# Design review: a nanobody against a Roseibium NIPSNAP family protein

The starting design was a 116-residue nanobody (VHH) set against a NIPSNAP family protein from Roseibium, or possibly one domain of it. All structures and binding effects described here were computed, and however plausible, none was measured.

Target sequence: MLYDHRTYTCRPGTIKKHLKLYGEHGYDVQRKHLGQPVVYGAVESGNVNSYVHIWVYKDAADRAQRRAALGADPAWQAYLTKSADAAFLVSQVNQLMLPTAFFDPSET

Starting nanobody: QVQLQESGGGLVQAGGSLRLSCVASGRTSSNDQFVWFRQAPGKERKFVAAIEYGITAYAESVKGRFTISRDNAKNTVHLQMNSLKPEDTAVYYCHSLDSDDARSYWGKGTQVTVSS

This is the structural model for those sequences.
């Protein structure tokens, strides 16, 4: 199992507009290629202009293949163009994570 | 935009070695993922190896024989292919994926042919 933990930050006042744009144009095509995310949530306290989404893969090979398929999909390319034109996002970071020996994600 | 140029393909006898290179130009980040895929005639494009943040991954069929590496200063990714087998015959494609938004770039490919 390989996790990809992603934190995206929007300009203040724009996160709801961004998530609407993503929900309408990006989410379905991303799920089509990457599968169901482990978590997809807006930050409720603290930096409320950020949201977190976590994806799961069998391994790095699976991640590379599925992300390449996503990048080649015209619907994803169209979403990326809309997102860039709207300019709501100001930063995007990720961390690749491995499960610990004691954690079984299938039990949650 | 990112542009990718592969080189180093060719004809080699089984058991031989080749070193592929992929030079990235344009806007790149040290955090971008680079992947080698290969495609044999009439078959689907298949994963070979990936590198991101210095973390490497390999298809089971190439583990121990192939090594992926990246030279960030030269924006170049290498695939060292040792102990080549006829089943390694394919067009090898370099692929770059933006670490932030998954924007994807492909090279034109380089032919590798392994004769028995």
């Amino acid at each position: 199992m390989l996790y990809d933990h992603r934190t995206y930050t929007c300009r203040p006042g724009t996160i709801k507009k961004h998530l609407k744009l993503y929900g309408e144009h990006g989410y379905d095509v991303q799920r089509k290629h990457l599968g169901q995310p482990v978590v997809y949530g807006a930050v409720e306290s603290g930096n409320v202009n950020s949201y977190v989404h976590i994806w799961v893969y069998k391994d790095a090979a699976d991640r590379a293949q599925r992300r390449a398929a996503l990048g080649a999909d015209p619907a994803w390319q169209a979403y990326l163009t809309k997102s860039a034109d709207a300019a709501f996002l100001v930063s995007q970071v990720n961390q690749l994570m491995l499960p610990t020996a004691f954690f079984d994600p299938s039990e949650t | 935009q990112v542009q990718l140029q592969e080189s180093g393909g060719g004809l080699v006898q089984a058991g031989g070695s080749l070193r592929l290179s992929c030079v990235a130009s344009g806007r790149t980040s040290s955090n971008d993922q680079f992947v080698w895929f290969r495609q044999a005639p009439g078959k689907e494009r298949k994963f070979v190896a990936a590198i991101e943040y210095g973390i490497t991954a390999y298809a089971e069929s190439v583990k121990g024989r192939f090594t992926i590496s990246r030279d960030n200063a030269k924006n170049t990714v290498h695939l060292q292919m040792n102990s080549l087998k006829p089943e390694d015959t394919a067009v090898y494609y370099c692929h770059s994926l933006d670490s932030d938004d998954a924007r994807s770039y492909w090279g034109k490919g380089t032919q590798v042919t392994v004769s028995s």

Residues are numbered sequentially along each chain, not by an antibody scheme.

The nanobody sat across a helical face of the target and the strands beside it. Its Q33 and V35 in CDR1, with framework residues F37 and F47, covered the target's helical A61, A64, Q65 and A68. In CDR2, E52 formed a salt bridge with target R63, Y53 hydrogen-bonded to N94, and A57 rested on A60.

CDR3 supplied the rest. Its H95, L97, R103 and S104 lay against target A68, R67, L80 and G71, respectively, while its backbone from D98 to D101 hydrogen-bonded to target R6, Y8, R67, W76 and Q92.

Each candidate carried one nanobody mutation and was compared with the baseline, the best design up to that point.

## L97->I

L97, in CDR3, lay against target R67. L97->I was predicted to be favorable for binding, and this candidate became the baseline.

Isoleucine kept the R67 contact and also reached target A68, while the nanobody's S99 gained a backbone hydrogen bond to R67. Isoleucine branches closer to the main chain than leucine does, which may have steadied the loop against the helix.

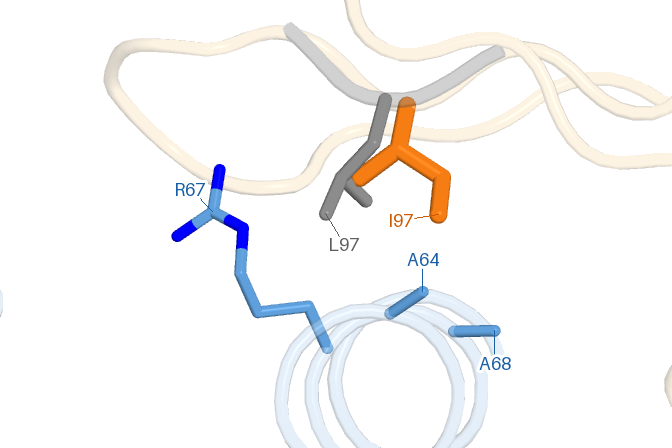
Close-up of L97->I with target A64, R67 and A68, showing the old side chain in gray, the new one in orange and target residues in blue. Here and below, any dashes link polar atoms that lie close in one sampled model; the text follows the consensus of the predictions, so the two can differ.

## D100->K

D100, in CDR3, touched target Q92 and hydrogen-bonded through its backbone to R6 and Y8. D100->K had a neutral influence on predicted binding to the target, and the baseline stood.

Lysine made the same contacts despite the reversed charge, probably because the hydrogen bonds belonged to the main chain.

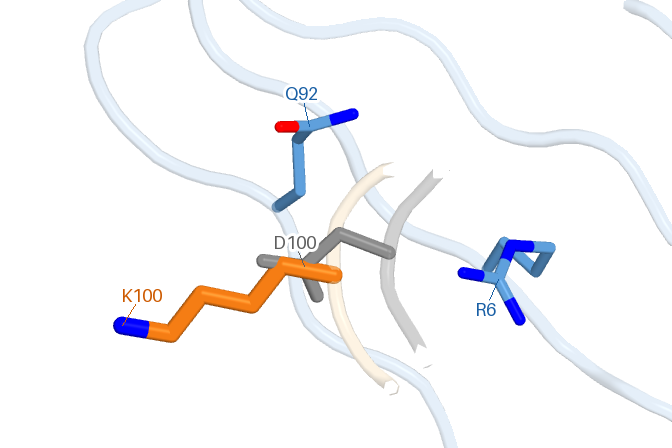
Close-up of D100->K with target R6 and Q92.

## R103->P

R103, further along CDR3, rested on target L80. Carrying R103->P, the nanobody was essentially unchanged in predicted binding, and the mutation was not kept.

Proline still met L80. Elsewhere, I97 lost target A68, and the backbone bonds from S99 to R67 and from D100 to R6 disappeared. The contacts do not explain why these losses cost so little.

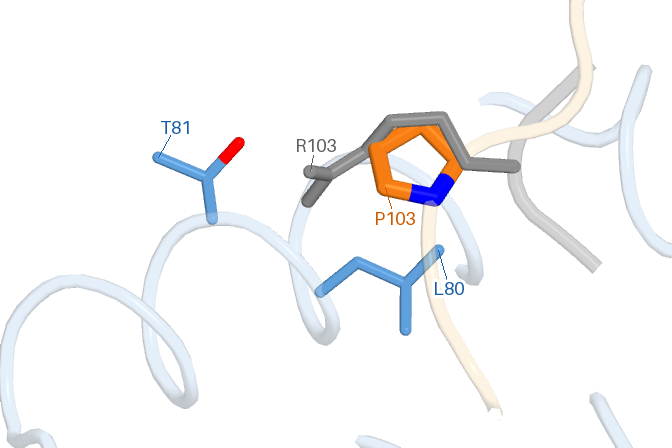
Close-up of R103->P with target L80 and T81.

## I55->L

I55, in CDR2, only grazed target L96. I55->L was computed to be neutral for binding, so isoleucine stayed.

Leucine settled against target L2 and A60. This position probably lay at the rim of the interface, where an extra hydrophobic contact counted for little.

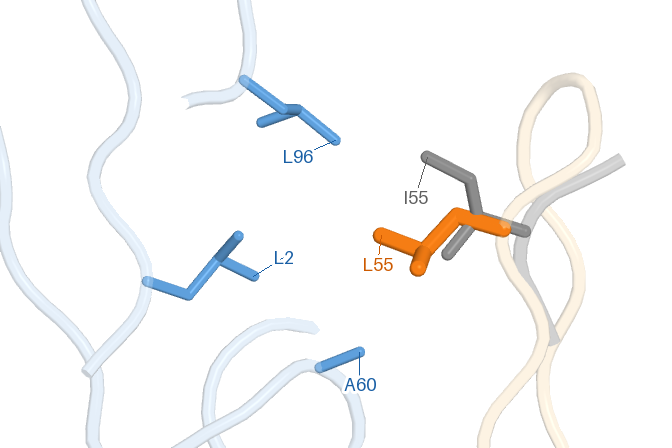
Close-up of I55->L with target L2, A60 and L96.

## S104->V

In the baseline, S104 of CDR3 hydrogen-bonded to the backbone of target G71. S104->V disfavored binding in the prediction and was dropped.

Valine touched G71 but had no hydroxyl to bond with it. The nanobody's D98 and S99 also lost their backbone bonds to target R67, and A57 lost A61. A glycine lets a partner come very close to a helix, and the bulkier valine may have hindered that approach.

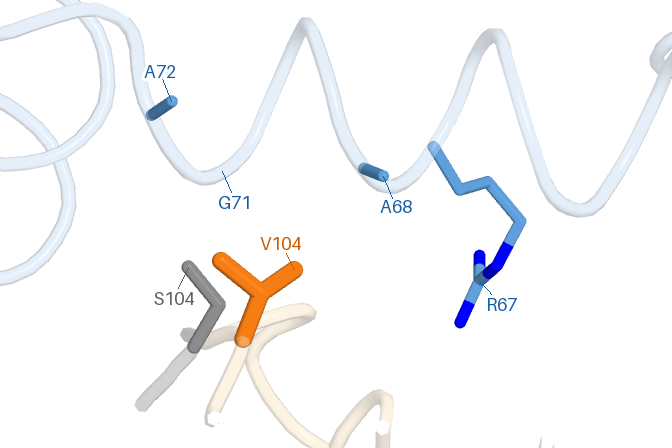
Close-up of S104->V with target R67, A68, G71 and A72.

## D100->N

The baseline's D100 sat against target Q92, with its backbone bonded to R6 and Y8. With D100->N, predicted binding was about the same, and aspartate was retained.

Asparagine, similar in shape but uncharged, reproduced those contacts. As with lysine, the negative charge appeared dispensable.

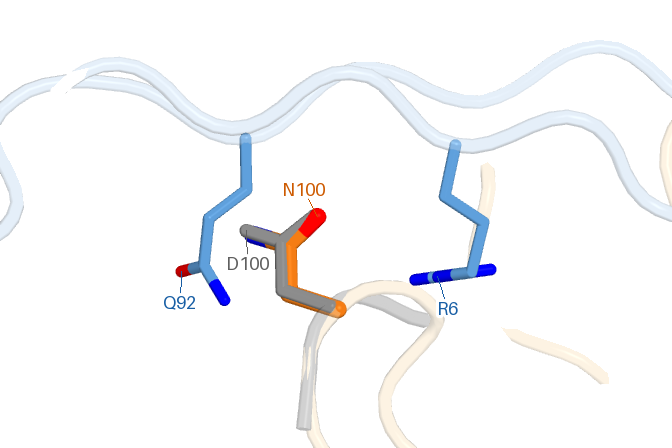
Close-up of D100->N with target R6 and Q92.

## S99->T

S99, in CDR3, hydrogen-bonded through its backbone to target R6 and R67. S99->T was predicted to be neutral for binding and was not adopted.

Threonine preserved that bonding, and its extra methyl group found no new partner.

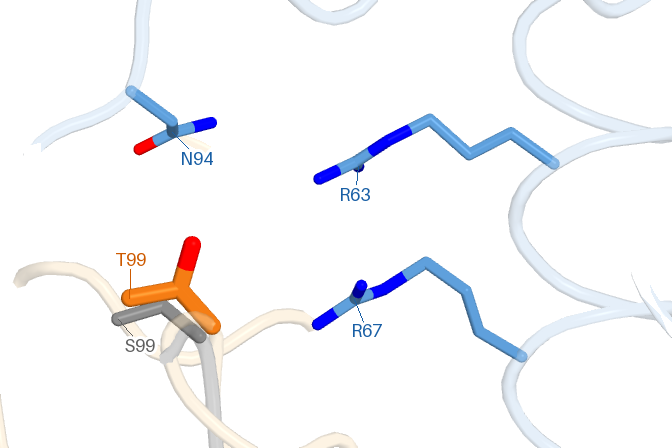
Close-up of S99->T with target R63, R67 and N94.

## D100->Y

This mutation put an aromatic ring where D100 met target Q92, R6 and Y8. D100->Y had little influence on modelled binding, leaving the baseline in place.

Tyrosine kept the Q92 contact and the backbone bonds to R6 and Y8. There seemed to be room for the ring, but no pocket to reward it.

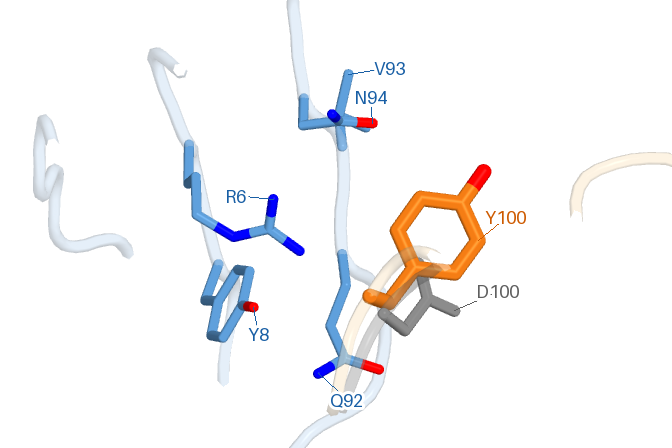
Close-up of D100->Y with target R6, Y8, Q92, V93 and N94.

## D100->F

Here a wholly nonpolar side chain replaced D100 beside target Q92, R6 and Y8. Carrying D100->F, the nanobody was expected to bind about as well as the baseline, which was kept.

Phenylalanine retained the existing contacts and added target V93. Acidic, basic, amide and aromatic residues had now all fared alike, suggesting that this position worked mainly through its backbone.

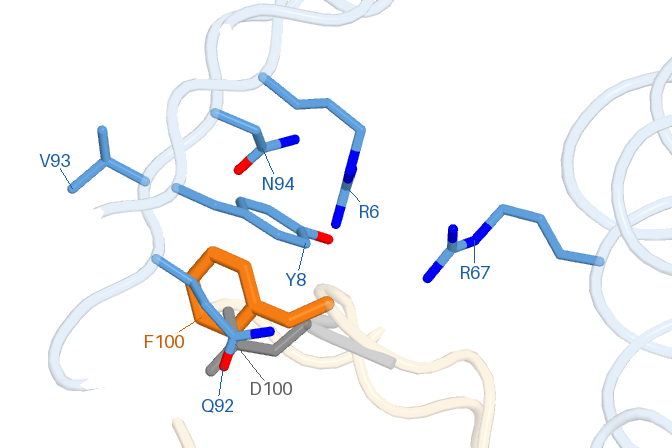
Close-up of D100->F with target R6, Y8, R67, Q92, V93 and N94.

## S99->R

The small S99 engaged target R6 and R67 through its main chain. S99->R was neutral for computed binding, so serine remained.

Arginine kept those bonds, hydrogen-bonded to the backbone of target Q92 and lay against N94, while the nanobody's R103 lost L80. The gains may have been offset by that loss, or by placing a positive charge near the target's arginines.

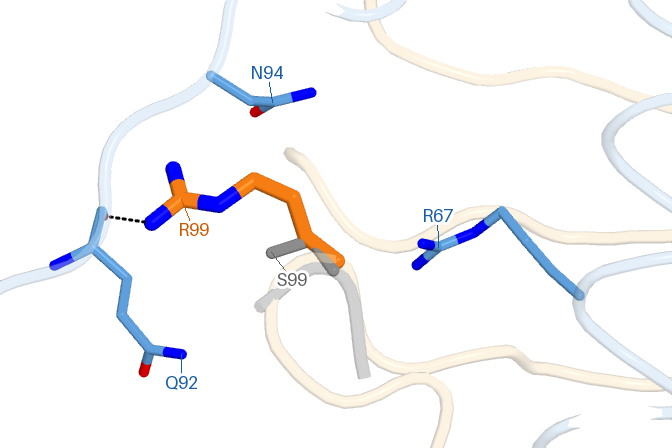
Close-up of S99->R with target R67, Q92 and N94.

## A102->E

A102, in CDR3, touched target L70. A102->E strongly favored binding in the prediction, and this candidate became the baseline.

Glutamate hydrogen-bonded to target Y8 and lay against both Y8 and L80, and the nanobody shifted its pose. Its Q33 gained a hydrogen bond to target R67, V35 regained contact with A64, and F37 reached Q65. Meanwhile, A57 left A60 and A61, and I97 left A68.

Glutamate probably suited this spot because its methylene groups could lie against hydrophobic surface while its carboxylate accepted a bond from the tyrosine. Some of the gain may also have come from the new pose.

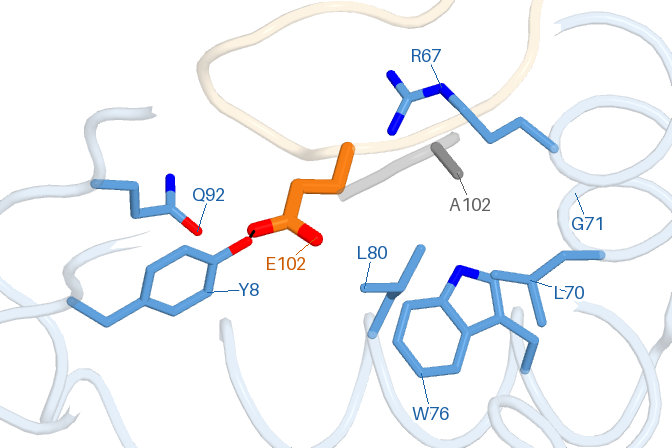
Close-up of A102->E with target Y8, R67, L70, G71, W76, L80 and Q92.

## E102->T

E102 now bonded to target Y8 and rested against Y8 and L80. Carrying E102->T, the nanobody was severely impaired in predicted binding, so glutamate stayed.

Threonine only brushed target R6, Y8, W76 and L80. The nanobody's Y53 lost its bond to the backbone of N94, although A57 returned to A60. Like alanine, threonine was probably too short to engage Y8 well, though these variants did not separate length from charge.

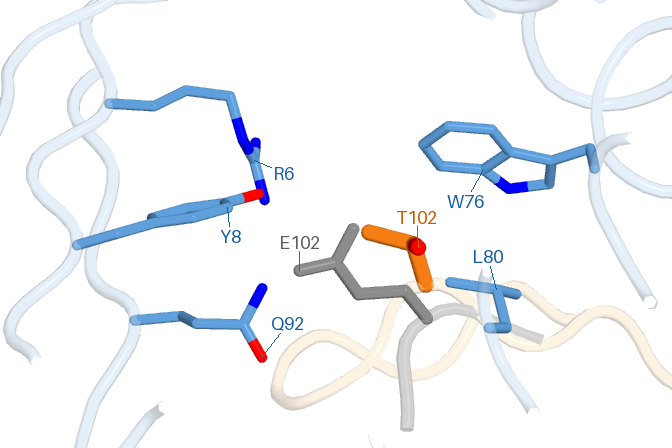
Close-up of E102->T with target R6, Y8, W76, L80 and Q92.

## I97->L

In the shifted pose, I97 lay against target R67, and this mutation restored the starting residue. I97->L was predicted to be unfavorable for binding and was discarded.

Leucine also touched R67, so the differences lay elsewhere. The nanobody's V35 lost target A64, F37 lost Q65, and Y53 lost its bond to the N94 backbone, while A57 regained A60 and A61. Isoleucine had come out ahead in both backgrounds, perhaps because its shape helped seat the wider interface.

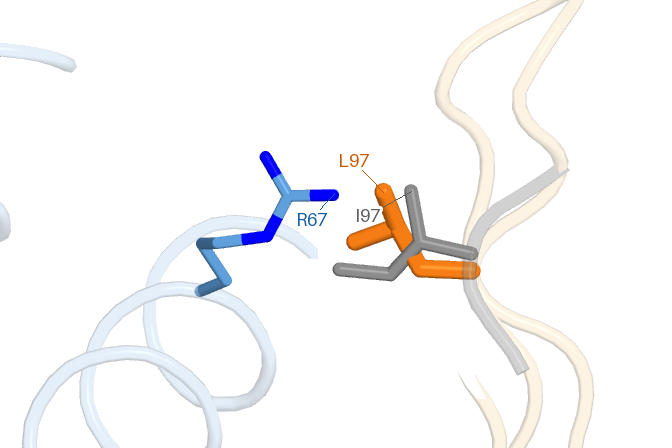
Close-up of I97->L with target R67.

## E52->P

E52, in CDR2, formed a salt bridge with target R63. E52->P had a neutral influence on computed binding and was not carried forward.

Proline gave up the bridge and nestled against target A60 and L96. The nanobody's Q33 picked up a hydrogen bond to R63 and A57 met A60 and A61, while Y53 lost its bond to the N94 backbone. The new contacts may have compensated for those lost.

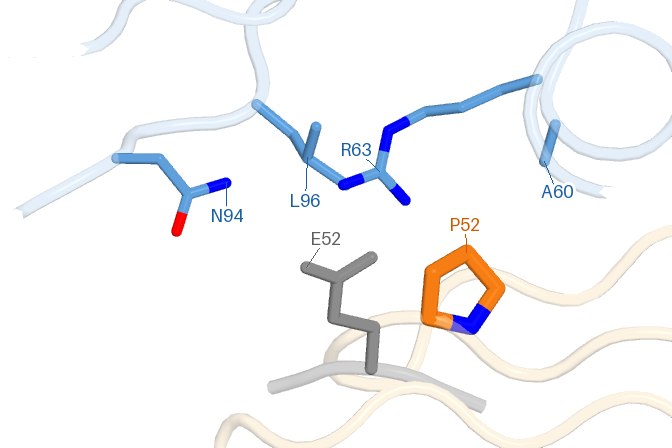
Close-up of E52->P with target A60, R63, N94 and L96.

## R103->M

In this baseline, R103 both rested on target L80 and hydrogen-bonded to T81. With R103->M, the nanobody was impaired in modelled binding, and arginine was retained.

Methionine kept the L80 contact but made no bond to T81, and the nanobody's A57 gained A60. The missing polar contact was the likely cost. That reading also fits the neutral proline result, which came from an earlier pose in which R103 had no T81 bond to lose.

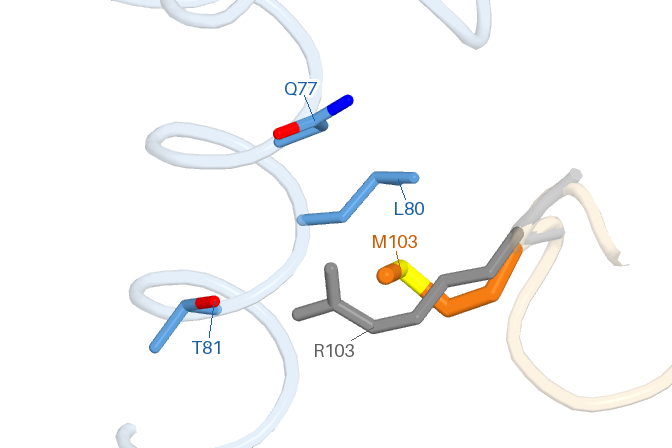
Close-up of R103->M with target Q77, L80 and T81.

## S104->H

In the current pose, S104 sat closely against target G71. S104->H was predicted to be strongly unfavorable for binding, and the baseline held.

Histidine contacted target R67 as well as G71, and the nanobody's E102 gained a salt bridge with R6. These added contacts do not account for the drop. Taken with the valine result, it suggested that larger side chains fitted poorly against this part of the helix.

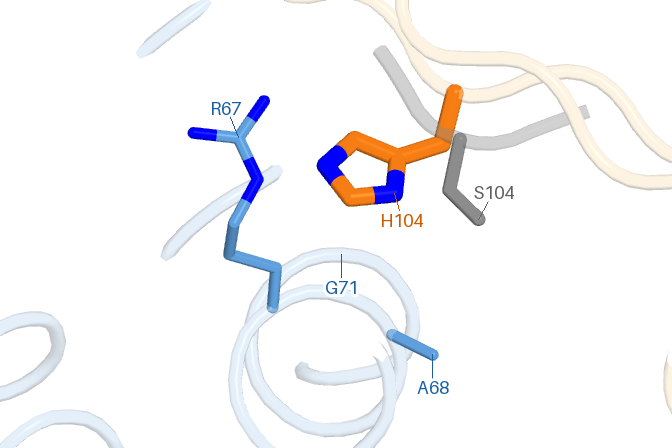
Close-up of S104->H with target R67, A68 and G71.

## Y53->G

Y53, in CDR2, hydrogen-bonded to both the side chain and the backbone of target N94. Y53->G had little effect on predicted binding and was not kept.

Glycine made no lasting contact with the target, but the nanobody's I55 settled onto L96 and A57 onto A60 and A61. The loop may have recovered through this packing what it lost at N94.

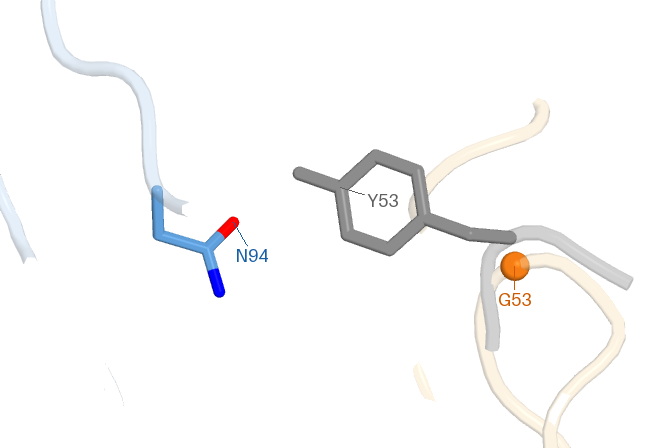
Close-up of Y53->G with target N94.

## The resulting design

The best design carried L97->I/A102->E. It was predicted to bind far better than the starting nanobody, and its interface was modelled with confidence.

Final nanobody: QVQLQESGGGLVQAGGSLRLSCVASGRTSSNDQFVWFRQAPGKERKFVAAIEYGITAYAESVKGRFTISRDNAKNTVHLQMNSLKPEDTAVYYCHSIDSDDERSYWGKGTQVTVSS

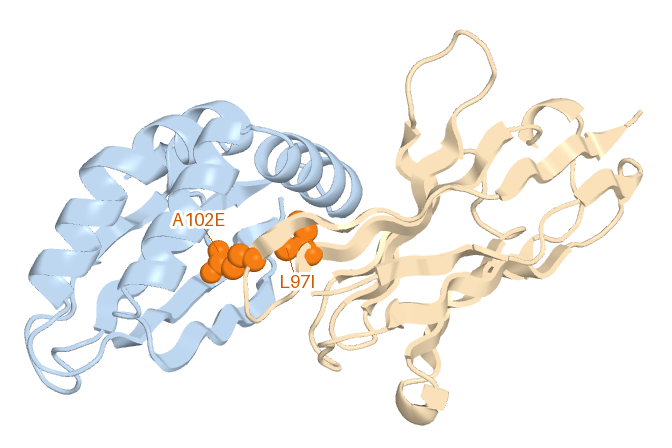
The whole final complex, with the target in pale blue, the nanobody in pale orange and the side chains that differ from the start as orange spheres.

## What this target wants from a binder

The predictions favored a CDR3 with well-fitted side chains at 97, 102, 103 and 104. Position 102 brought the largest gain, with a glutamate long enough to bond to target Y8 and lie against L80. Position 97 did better with isoleucine than leucine against target R67. In the final pose, position 103 favored arginine, which combined packing on target L80 with a hydrogen bond to T81. Position 104 favored a small serine beside target G71.

The nanobody's V35, F37, F47 and H95 covered the target's alanine-rich helix, and Q33 bonded to R67. These positions were never mutated, so their preferences remain untested.

Other positions looked permissive. Nanobody residues 99 and 100 acted mainly through their backbone and accepted every substitution tried, though only before the pose shifted. In CDR2, the changes at 52, 53 and 55 were all neutral, even when they removed polar bonds to target R63 or N94.

The predictions argued against a short side chain at 102, leucine at 97, loss of the polar tip at 103 once it reached target T81, and added bulk at 104. Extra contacts alone were a poor guide to predicted improvement.